Researcher: The target is peptidyl-tRNA hydrolase: MTRESNPDKLYIAVRADIAPGLQTAQACHAAFQFYHEHPELTREWIRTSNFIVIVNVENEEQLITLATDARLGEGLAVSMVNEPDLGDEYTAIAIEAGETASALCASFPLCLRNAFTY

The starting nanobody, numbered sequentially along its chain, is: EVQLVESGGGVVQPGGSLRLSCAASGFSIRLYLMYWYRQAAGIERELIASITGGGRTKYVDSVKGRFTISRDNSENTMYLQMNSLRAEDTGLYYCAAYGIPRGSPSGEGIGYWGQGTLVTVSS

Predicted structure:
């Protein structure tokens, strides 16, 4: 019996302190950067899951803290996006899919959850 | 420029306690993972405890329940509270920091090491 219970989700974290359109673009850049840097991991994830969750972090400091925790603390593959038009600040990250990534991201809200309130 | 300086080591009897400090200068520890390692004579340096920027801690089994790692970002200092010390805890204790610097296009980590503080547990 196969256990296709809970597909491993690729988490993308994006800064909430940039415009919604830029948040969307930076999430895409993070996904492409992750495939570029980790093509075998990405192909396997596509084959077995292909689920993406995009979350917000408040600012660059929170983004770096999450990236450091994931990459350096937990040994996960993490891709980071710099934006030259924002002084090379980090704007988004993509984190290797798995239960560890889900646990690290569990407390963050979904991206753009209030985009349609007005 | 960038320095990590350990302090608080010394000679203590078995069952005793020590509190080590690791003061950072030239960078802020806020965004960094902080680590304590130890090295006994003739043995490779071993990781014993770590703490994330968000405060999540990990320990090797041999120190669990006896050692507590903590950080105070406002003082730019990390600590190791060592209780119920044993002879096997004797060694040179190092702090280390590893983080991703702002403005790095590659996002690669950078690490810093202290020079160590000696802990001797003997009667």
């Amino acid at each position: 019996m196969t256990r296709e219970s809970n597909p491993d989700k690729l988490y993308i974290a994006v800064r909430a302190d940039i415009a919604p359109g830029l948040q969307t673009a930076q999430a895409c850049h993070a996904a492409f950067q992750f495939y570029h840097e980790h093509p075998e991991l990405t192909r396997e994830w596509i084959r077995t899951s292909n689920f993406i969750v995009i979350v917000n972090v408040e600012n660059e400091e929170q983004l770096i803290t999450l990236a450091t925790d994931a990459r350096l603390g937990e040994g996960l593959a993490v891709s980071m996006v710099n934006e030259p038009d924002l002084g090379d600040e980090y704007t988004a990250i993509a984190i290797e899919a798995g239960e560890t990534a889900s646990a690290l991201c569990a407390s963050f809200p979904l991206c753009l959850r209030n985009a349609f309130t007005y | 420029e960038v320095q990590l300086v350990e302090s608080g080591g010394g000679v203590v009897q078995p069952g005793g306690s020590l509190r080590l400090s690791c003061a950072a200068s030239g960078f802020s520890i806020r965004l960094y993972l902080m680590y304590w390692y130890r090295q006994a004579a003739g043995i490779e340096r071993e990781l014993i405890a770590s703490i994330t920027g968000g405060g999540r801690t990990k320990y090797v089994d041999s120190v669990k329940g006896r050692f507590t790692i903590s950080r105070d970002n406002s003082e730019n200092t990390m600590y190791l509270q060592m209780n119920s010390l044993r002879a096997e805890d004797t060694g040179l204790y190092y702090c280390a920091a590893y983080g991703i610097p702002r403005g790095s296009p590659s996002g690669e980590g950078i690490g810093y090491w202290g020079q160590g503080t000696l802990v001797t547990v003997s009667s």

Modeller: All structures, and all effects of changes on binding, are computed rather than measured.

Researcher: What does Gly99Arg in the binder's CDR3 do?

Modeller: The modelled interface improves. Glycine only grazes target Thr68 and Leu72, whereas arginine rests against Thr68. In CDR2, the backbones of Gly53 and Gly54 gain hydrogen bonds to target Asp69, although CDR1 loses some packing. The benefit may therefore come partly from how the loops settle. Arg99 is carried forward.

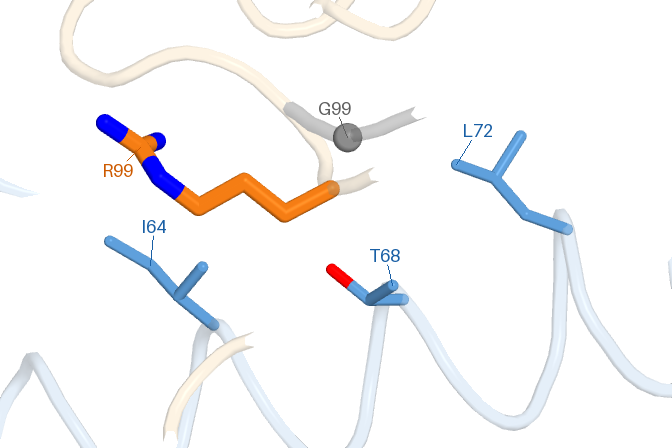
Gly99Arg, with the old residue gray, the new one orange, and target Ile64, Thr68 and Leu72 blue. Only one of the repeated predictions is pictured each time, with dashes for its possible hydrogen bonds; the text goes by what most predictions agree on, which may be fewer bonds.

Researcher: And Thr52Arg in CDR2?

Modeller: It is predicted to be neutral. Threonine lies against target Asp69. Arginine keeps that contact, hydrogen-bonds to the Gly73 backbone and forms a salt bridge with Glu74. However, binder Lys58 loses its own bond to Gly73, so gains and losses may cancel. Thr52 stays.

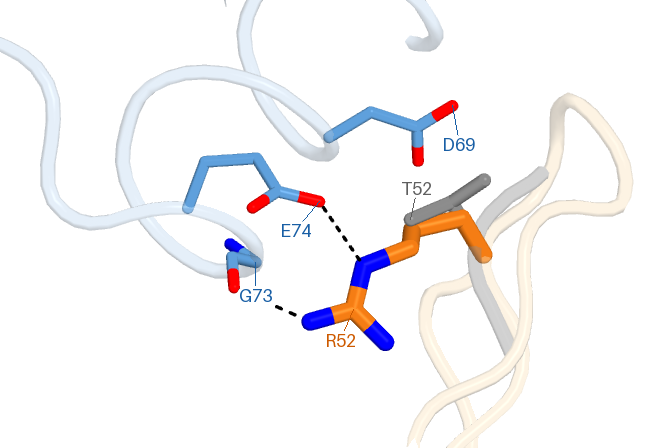
Thr52Arg beside target Asp69, Gly73 and Glu74.

Researcher: How does Arg102Phe in CDR3 fare?

Modeller: It gives a far poorer predicted binder. Arg102 forms salt bridges with target Glu60 and Glu61 and leans on Ile64, while the variant cannot be placed reliably. An uncharged ring probably cannot replace arginine at this acidic patch.

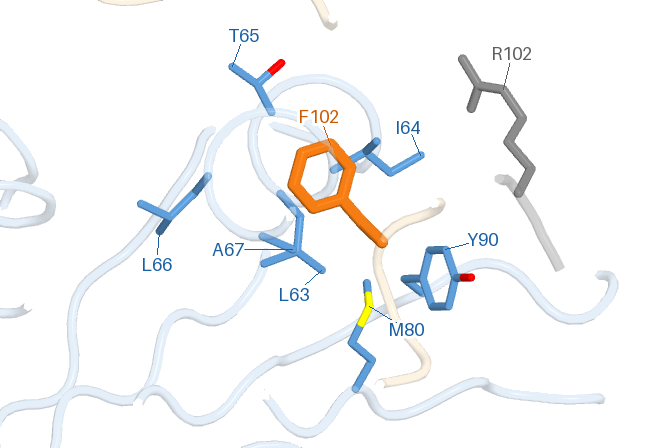
Arg102Phe laid onto the earlier pose, near target Ile64, Ala67, Met80 and Tyr90.

Researcher: What about Ile100Pro in the same loop?

Modeller: The modelled interface deteriorates sharply. Ile100 nestles among target Ala67, Thr68, Arg71, Leu72, Met80 and Tyr90, and its backbone hydrogen-bonds to Thr68. With proline, no dependable binding arrangement emerges. Proline has less reach, lacks a backbone NH and restricts the loop, any of which could spoil the fit.

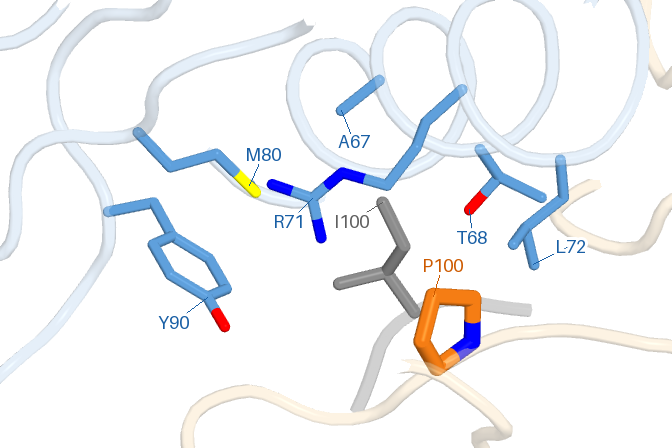
Ile100Pro laid onto the earlier pose, among target Ala67, Thr68, Arg71, Leu72, Met80 and Tyr90.

Researcher: What happens with Tyr98Trp, also in CDR3?

Modeller: Predicted binding is about the same. Both rings merely brush target Thr68 and Leu72, so the larger aromatic surface appears to go unused. The best design so far still carries only Gly99Arg.

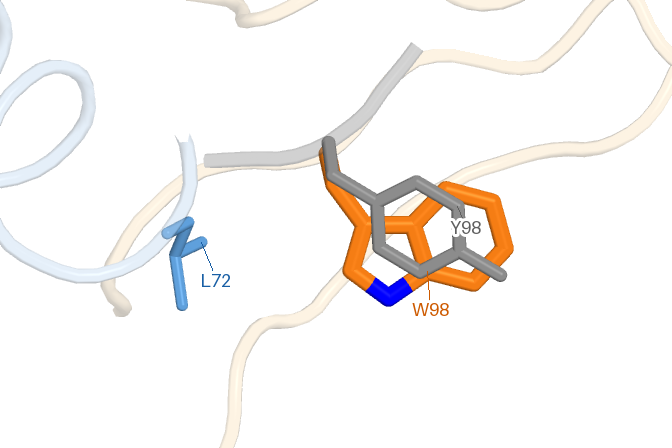
Tyr98Trp next to target Leu72.

Researcher: And Pro105Arg, further along CDR3?

Modeller: The modelled interface holds level. Proline touches target Asn82 and Tyr90, with a backbone hydrogen bond to Arg71. Arginine retains only the Asn82 contact but adds a salt bridge to Asp88, while binder Gly107 takes over bonding to Arg71. This looks like an even trade, and it is not kept.

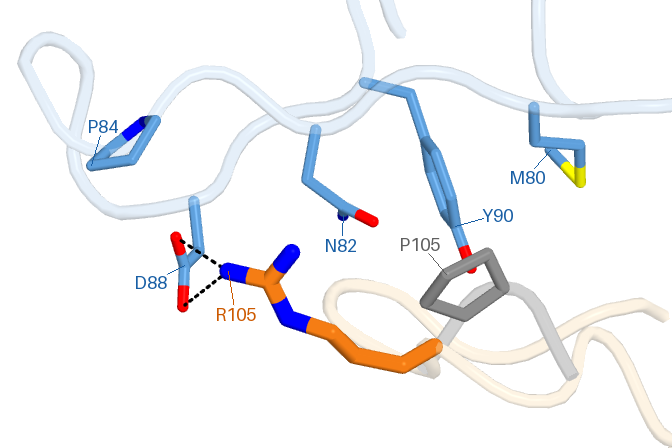
Pro105Arg with target Met80, Asn82, Pro84, Asp88 and Tyr90.

Researcher: What comes of Arg56Leu + Pro101Thr + Arg102Glu, spanning CDR2 and CDR3?

Modeller: The combination is predicted to be strongly deleterious. Beforehand, Arg56 pairs with target Glu74, the Pro101 backbone bonds to target Tyr90, and Arg102 pairs with target Glu60 and Glu61. Afterwards, the binder has no trustworthy placement. Removing positive charges and facing glutamates with another glutamate plausibly hurts, but no single change can be blamed.

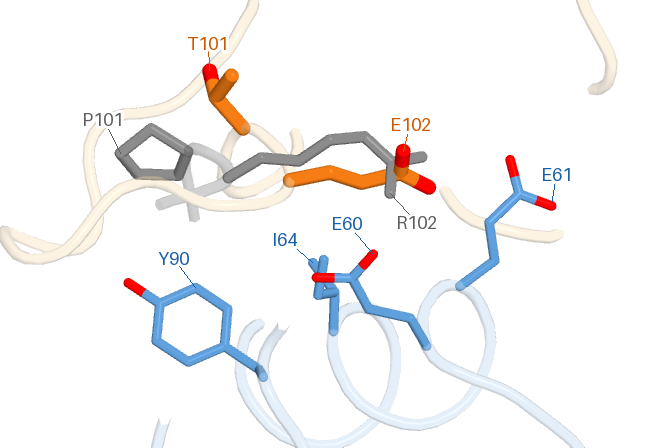
Arg102Glu and Pro101Thr with target Glu60, Glu61, Ile64 and Tyr90.

Researcher: What does Pro101Leu do alone?

Modeller: The modelled interface deteriorates. The backbone hydrogen bond to target Tyr90 disappears, and leucine hardly reaches that residue. Next door, binder Ile100 loses target Leu72, and binder Arg102 swaps its salt bridge with Glu61 for one with Glu89. Proline's rigidity may help position these neighbours, and it stays.

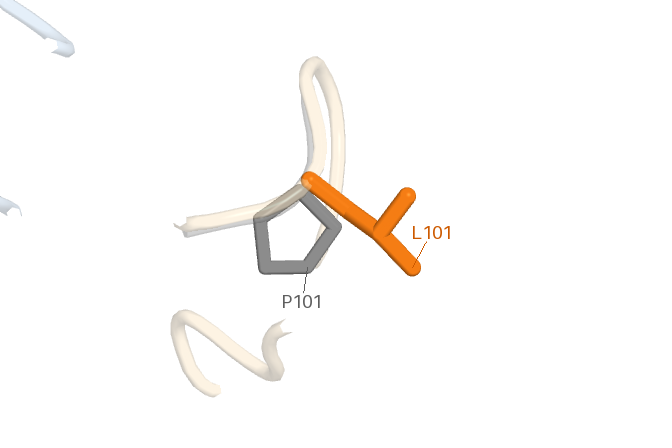
Pro101Leu, with no target residue close enough to be drawn.

Researcher: How about Gly53Tyr in CDR2?

Modeller: This design is a much poorer predicted binder. Glycine's backbone hydrogen-bonds to target Asp69, whereas the tyrosine variant finds no convincing position on the target. Its long, rigid ring may be hard to accommodate so close to the target helix.

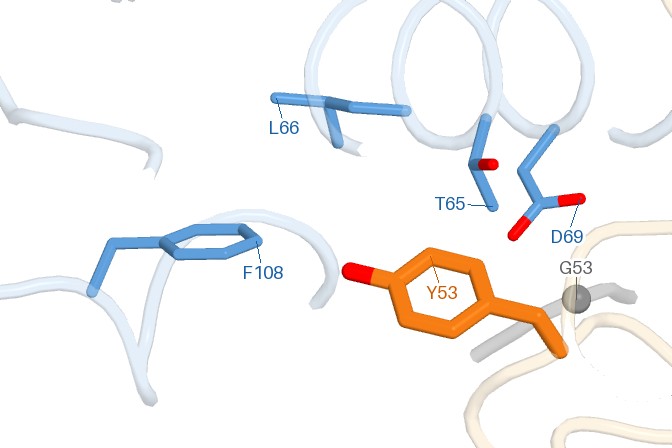
Gly53Tyr with target Thr65, Leu66, Asp69 and Phe108.

Researcher: How about Gly53Ile at that position?

Modeller: It is predicted to be beneficial. Isoleucine preserves the backbone bond to target Asp69 and adds packing against Thr65, Thr68 and Asp69. There is evidently room for a side chain, and a compact, branched one seems to fit the helix surface where tyrosine does not. Ile53 joins Arg99 in the best design so far.

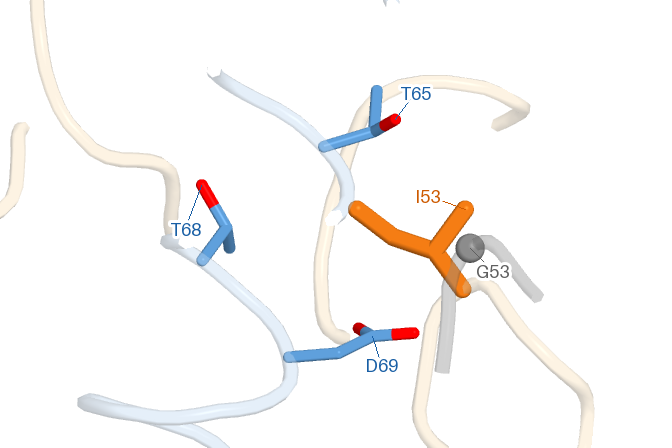
Gly53Ile against target Thr65, Thr68 and Asp69.

Researcher: What is the effect of Gly109Leu in CDR3?

Modeller: The prediction is neutral. Leucine settles against target Leu72, which glycine scarcely meets, but binder Ile100 loses its contact with that same residue. One hydrophobic contact apparently replaces another, and the change is not adopted here.

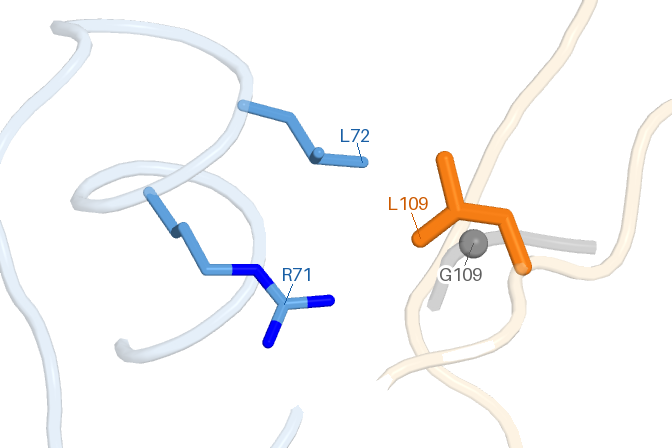
Gly109Leu near target Arg71 and Leu72.

Researcher: And Leu33Gly in CDR1?

Modeller: It yields a better predicted binder. Leucine sits against target Leu72 and Gly73, and glycine makes no lasting contact. However, binder Thr52 now meets Gly73, and binder Tyr98 packs against Thr68 and Leu72. Removing bulk may let these residues approach the helix more closely. Gly33 is kept with Ile53 and Arg99.

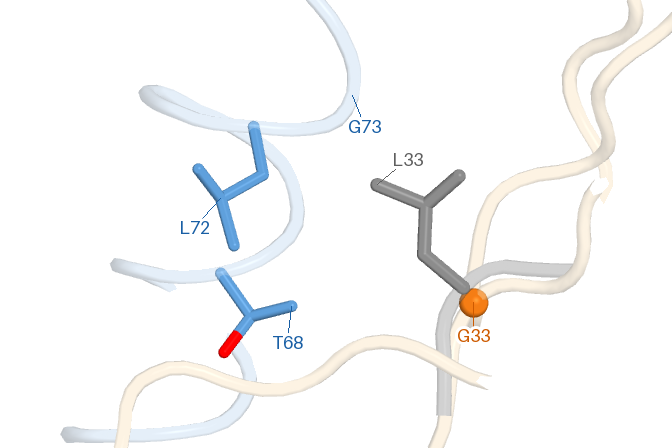
Leu33Gly with target Thr68, Leu72 and Gly73.

Researcher: What about Arg30Lys + Arg56Ser + Gly109Leu, one in each CDR?

Modeller: Together they are predicted to be deleterious. Lys30 fails to keep arginine's salt bridge to target Glu61, despite sharing its charge. Ser56 offers target Glu74 a hydrogen bond in place of a salt bridge and packing. Leu109 reaches target Leu72, but binder Tyr98 loses its packing on the helix. The individual costs cannot be separated, and the set is dropped.

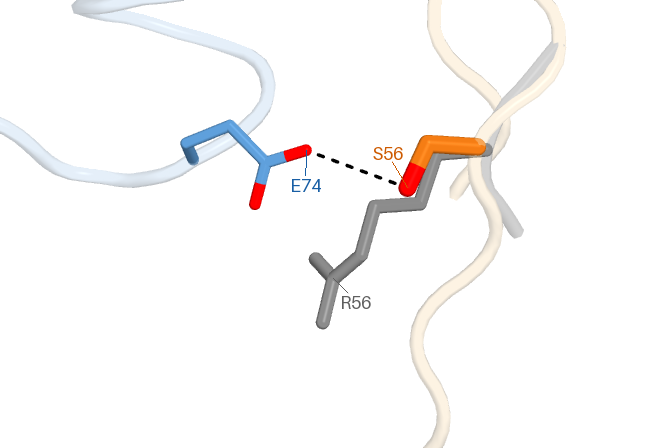
Arg56Ser beside target Glu74.

Researcher: How does Tyr98Leu + Arg99Gly + Pro105Arg fare, all within CDR3?

Modeller: The modelled interface deteriorates. Tyr98 covers target Thr68, Leu72 and Gly73, while leucine reaches only Leu72. Arg99, which by now lies on target Ile64 and hydrogen-bonds to Thr65 and the Glu61 backbone, gives way to a glycine with little contact. Arg105 gains a salt bridge to target Asp88 but loses proline's contacts with Arg71, Met80 and Tyr90. The losses probably outweigh the new charge pairing, and none of these changes is kept.

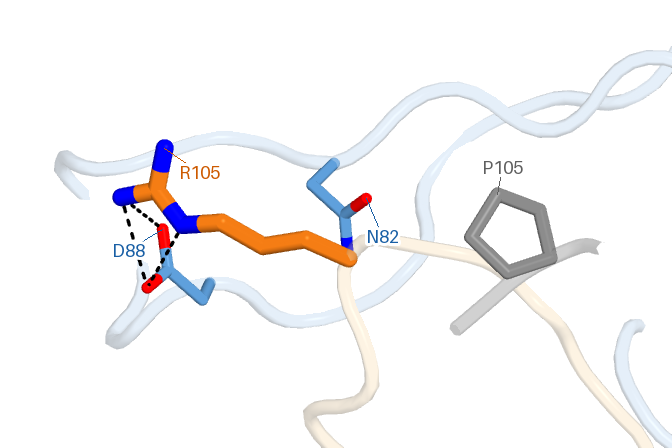
Pro105Arg near target Asn82 and Asp88, with the old binder laid onto the new pose.

Researcher: What does Gly109Leu do now that the binder has Gly33?

Modeller: It makes a poorer predicted binder. Leucine again turns a faint touch on target Leu72 into packing, but binder Tyr98 loses target Gly73, and binder Pro101 and Pro105 lose their hydrogen bond and packing, respectively, with target Tyr90. The effect of this change seems to depend on the surrounding loops.

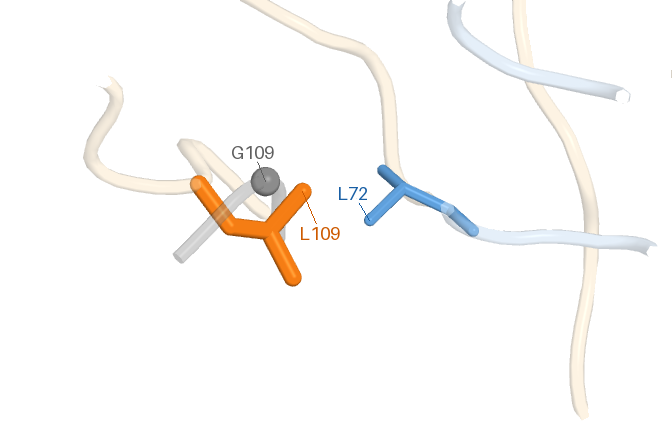
Gly109Leu beside target Leu72.

Researcher: And Arg56Ser by itself in CDR2?

Modeller: The modelled interface deteriorates greatly. Arginine's salt bridge and packing with target Glu74 shrink to a hydrogen bond, and binder Tyr98 loses target Thr68 and Gly73. In this setting, short, uncharged serine appears to be a poor substitute. The best design so far is unchanged.

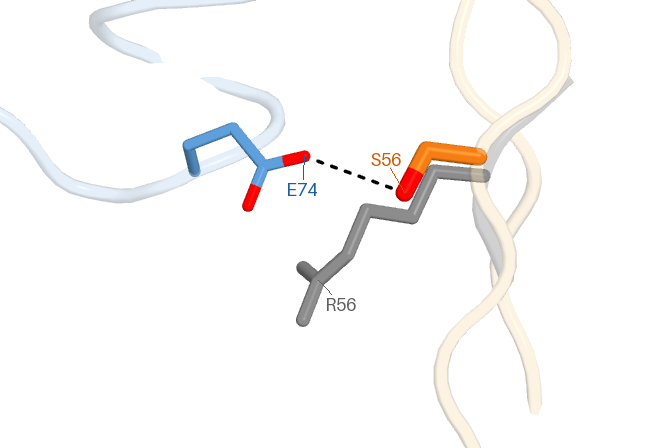
Arg56Ser with target Glu74.

Researcher: What comes of Arg56Ser + Pro105Ser + Gly109Leu, across CDR2 and CDR3?

Modeller: The modelled interface improves, and all three are kept. Ser56 again trades the salt bridge to target Glu74 for a hydrogen bond, and Leu109 rests on target Leu72. Ser105 has no persistent contact, giving up proline's hold on target Arg71, Met80 and Tyr90. Binder Tyr98 loses its packing, while the binder's Gly103 backbone gains a hydrogen bond to target Glu60.

Arg56Ser and Gly109Leu are each predicted to be deleterious alone in this background. Replacing proline may let CDR3 adjust to them, but Pro105Ser is never seen alone, and the contacts do not fully explain the gain.

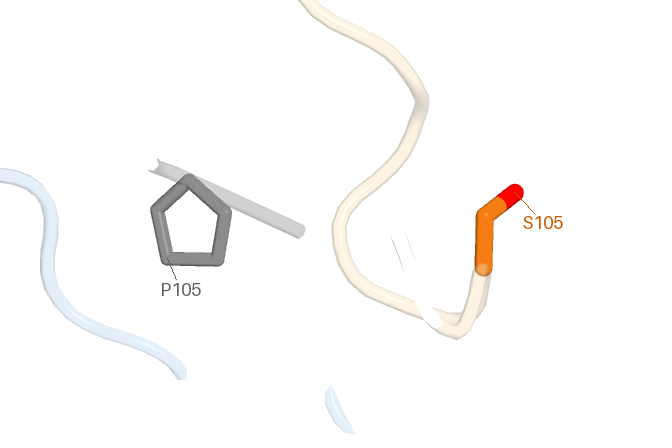
Pro105Ser, with the old binder laid onto the new pose and no target residue close enough to be drawn.

Researcher: Which design is best overall?

Modeller: The one carrying Leu33Gly + Gly53Ile + Arg56Ser + Gly99Arg + Pro105Ser + Gly109Leu. It is a far better predicted binder than the start, with a confidently modelled interface. Its sequence is: EVQLVESGGGVVQPGGSLRLSCAASGFSIRLYGMYWYRQAAGIERELIASITIGGSTKYVDSVKGRFTISRDNSENTMYLQMNSLRAEDTGLYYCAAYRIPRGSSSGELIGYWGQGTLVTVSS

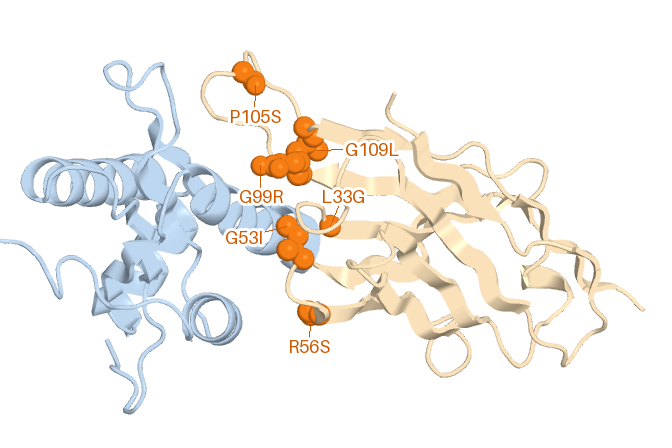
The whole final complex, with the target pale blue, the binder pale orange and side chains that differ from the start as orange spheres.

Researcher: So what does this target want from a binder?

Modeller: The predictions favor nonpolar packing along the target helix from Glu60 to Glu74, with positive charges at its acidic ends. In the middle, binder Ile100 fits among target Ala67, Thr68, Arg71, Leu72 and Met80. Binder Ile53 covers target Thr65, Thr68 and Asp69, with the backbones of positions 53 and 54 bonding to Asp69. At the ends, binder Arg102, Arg30 and Lys58 pair with target Glu60, Glu61 and Glu74, respectively.

They also favor glycine at binder position 33, arginine at 99 and proline at 101, perhaps for shaping the loops. They disfavor tyrosine at 53, proline at 100 and phenylalanine at 102, while extra arginines at 52 or 105 bring no gain. Ser56 and Leu109 are favored only together with Ser105, so those three are best treated as a set.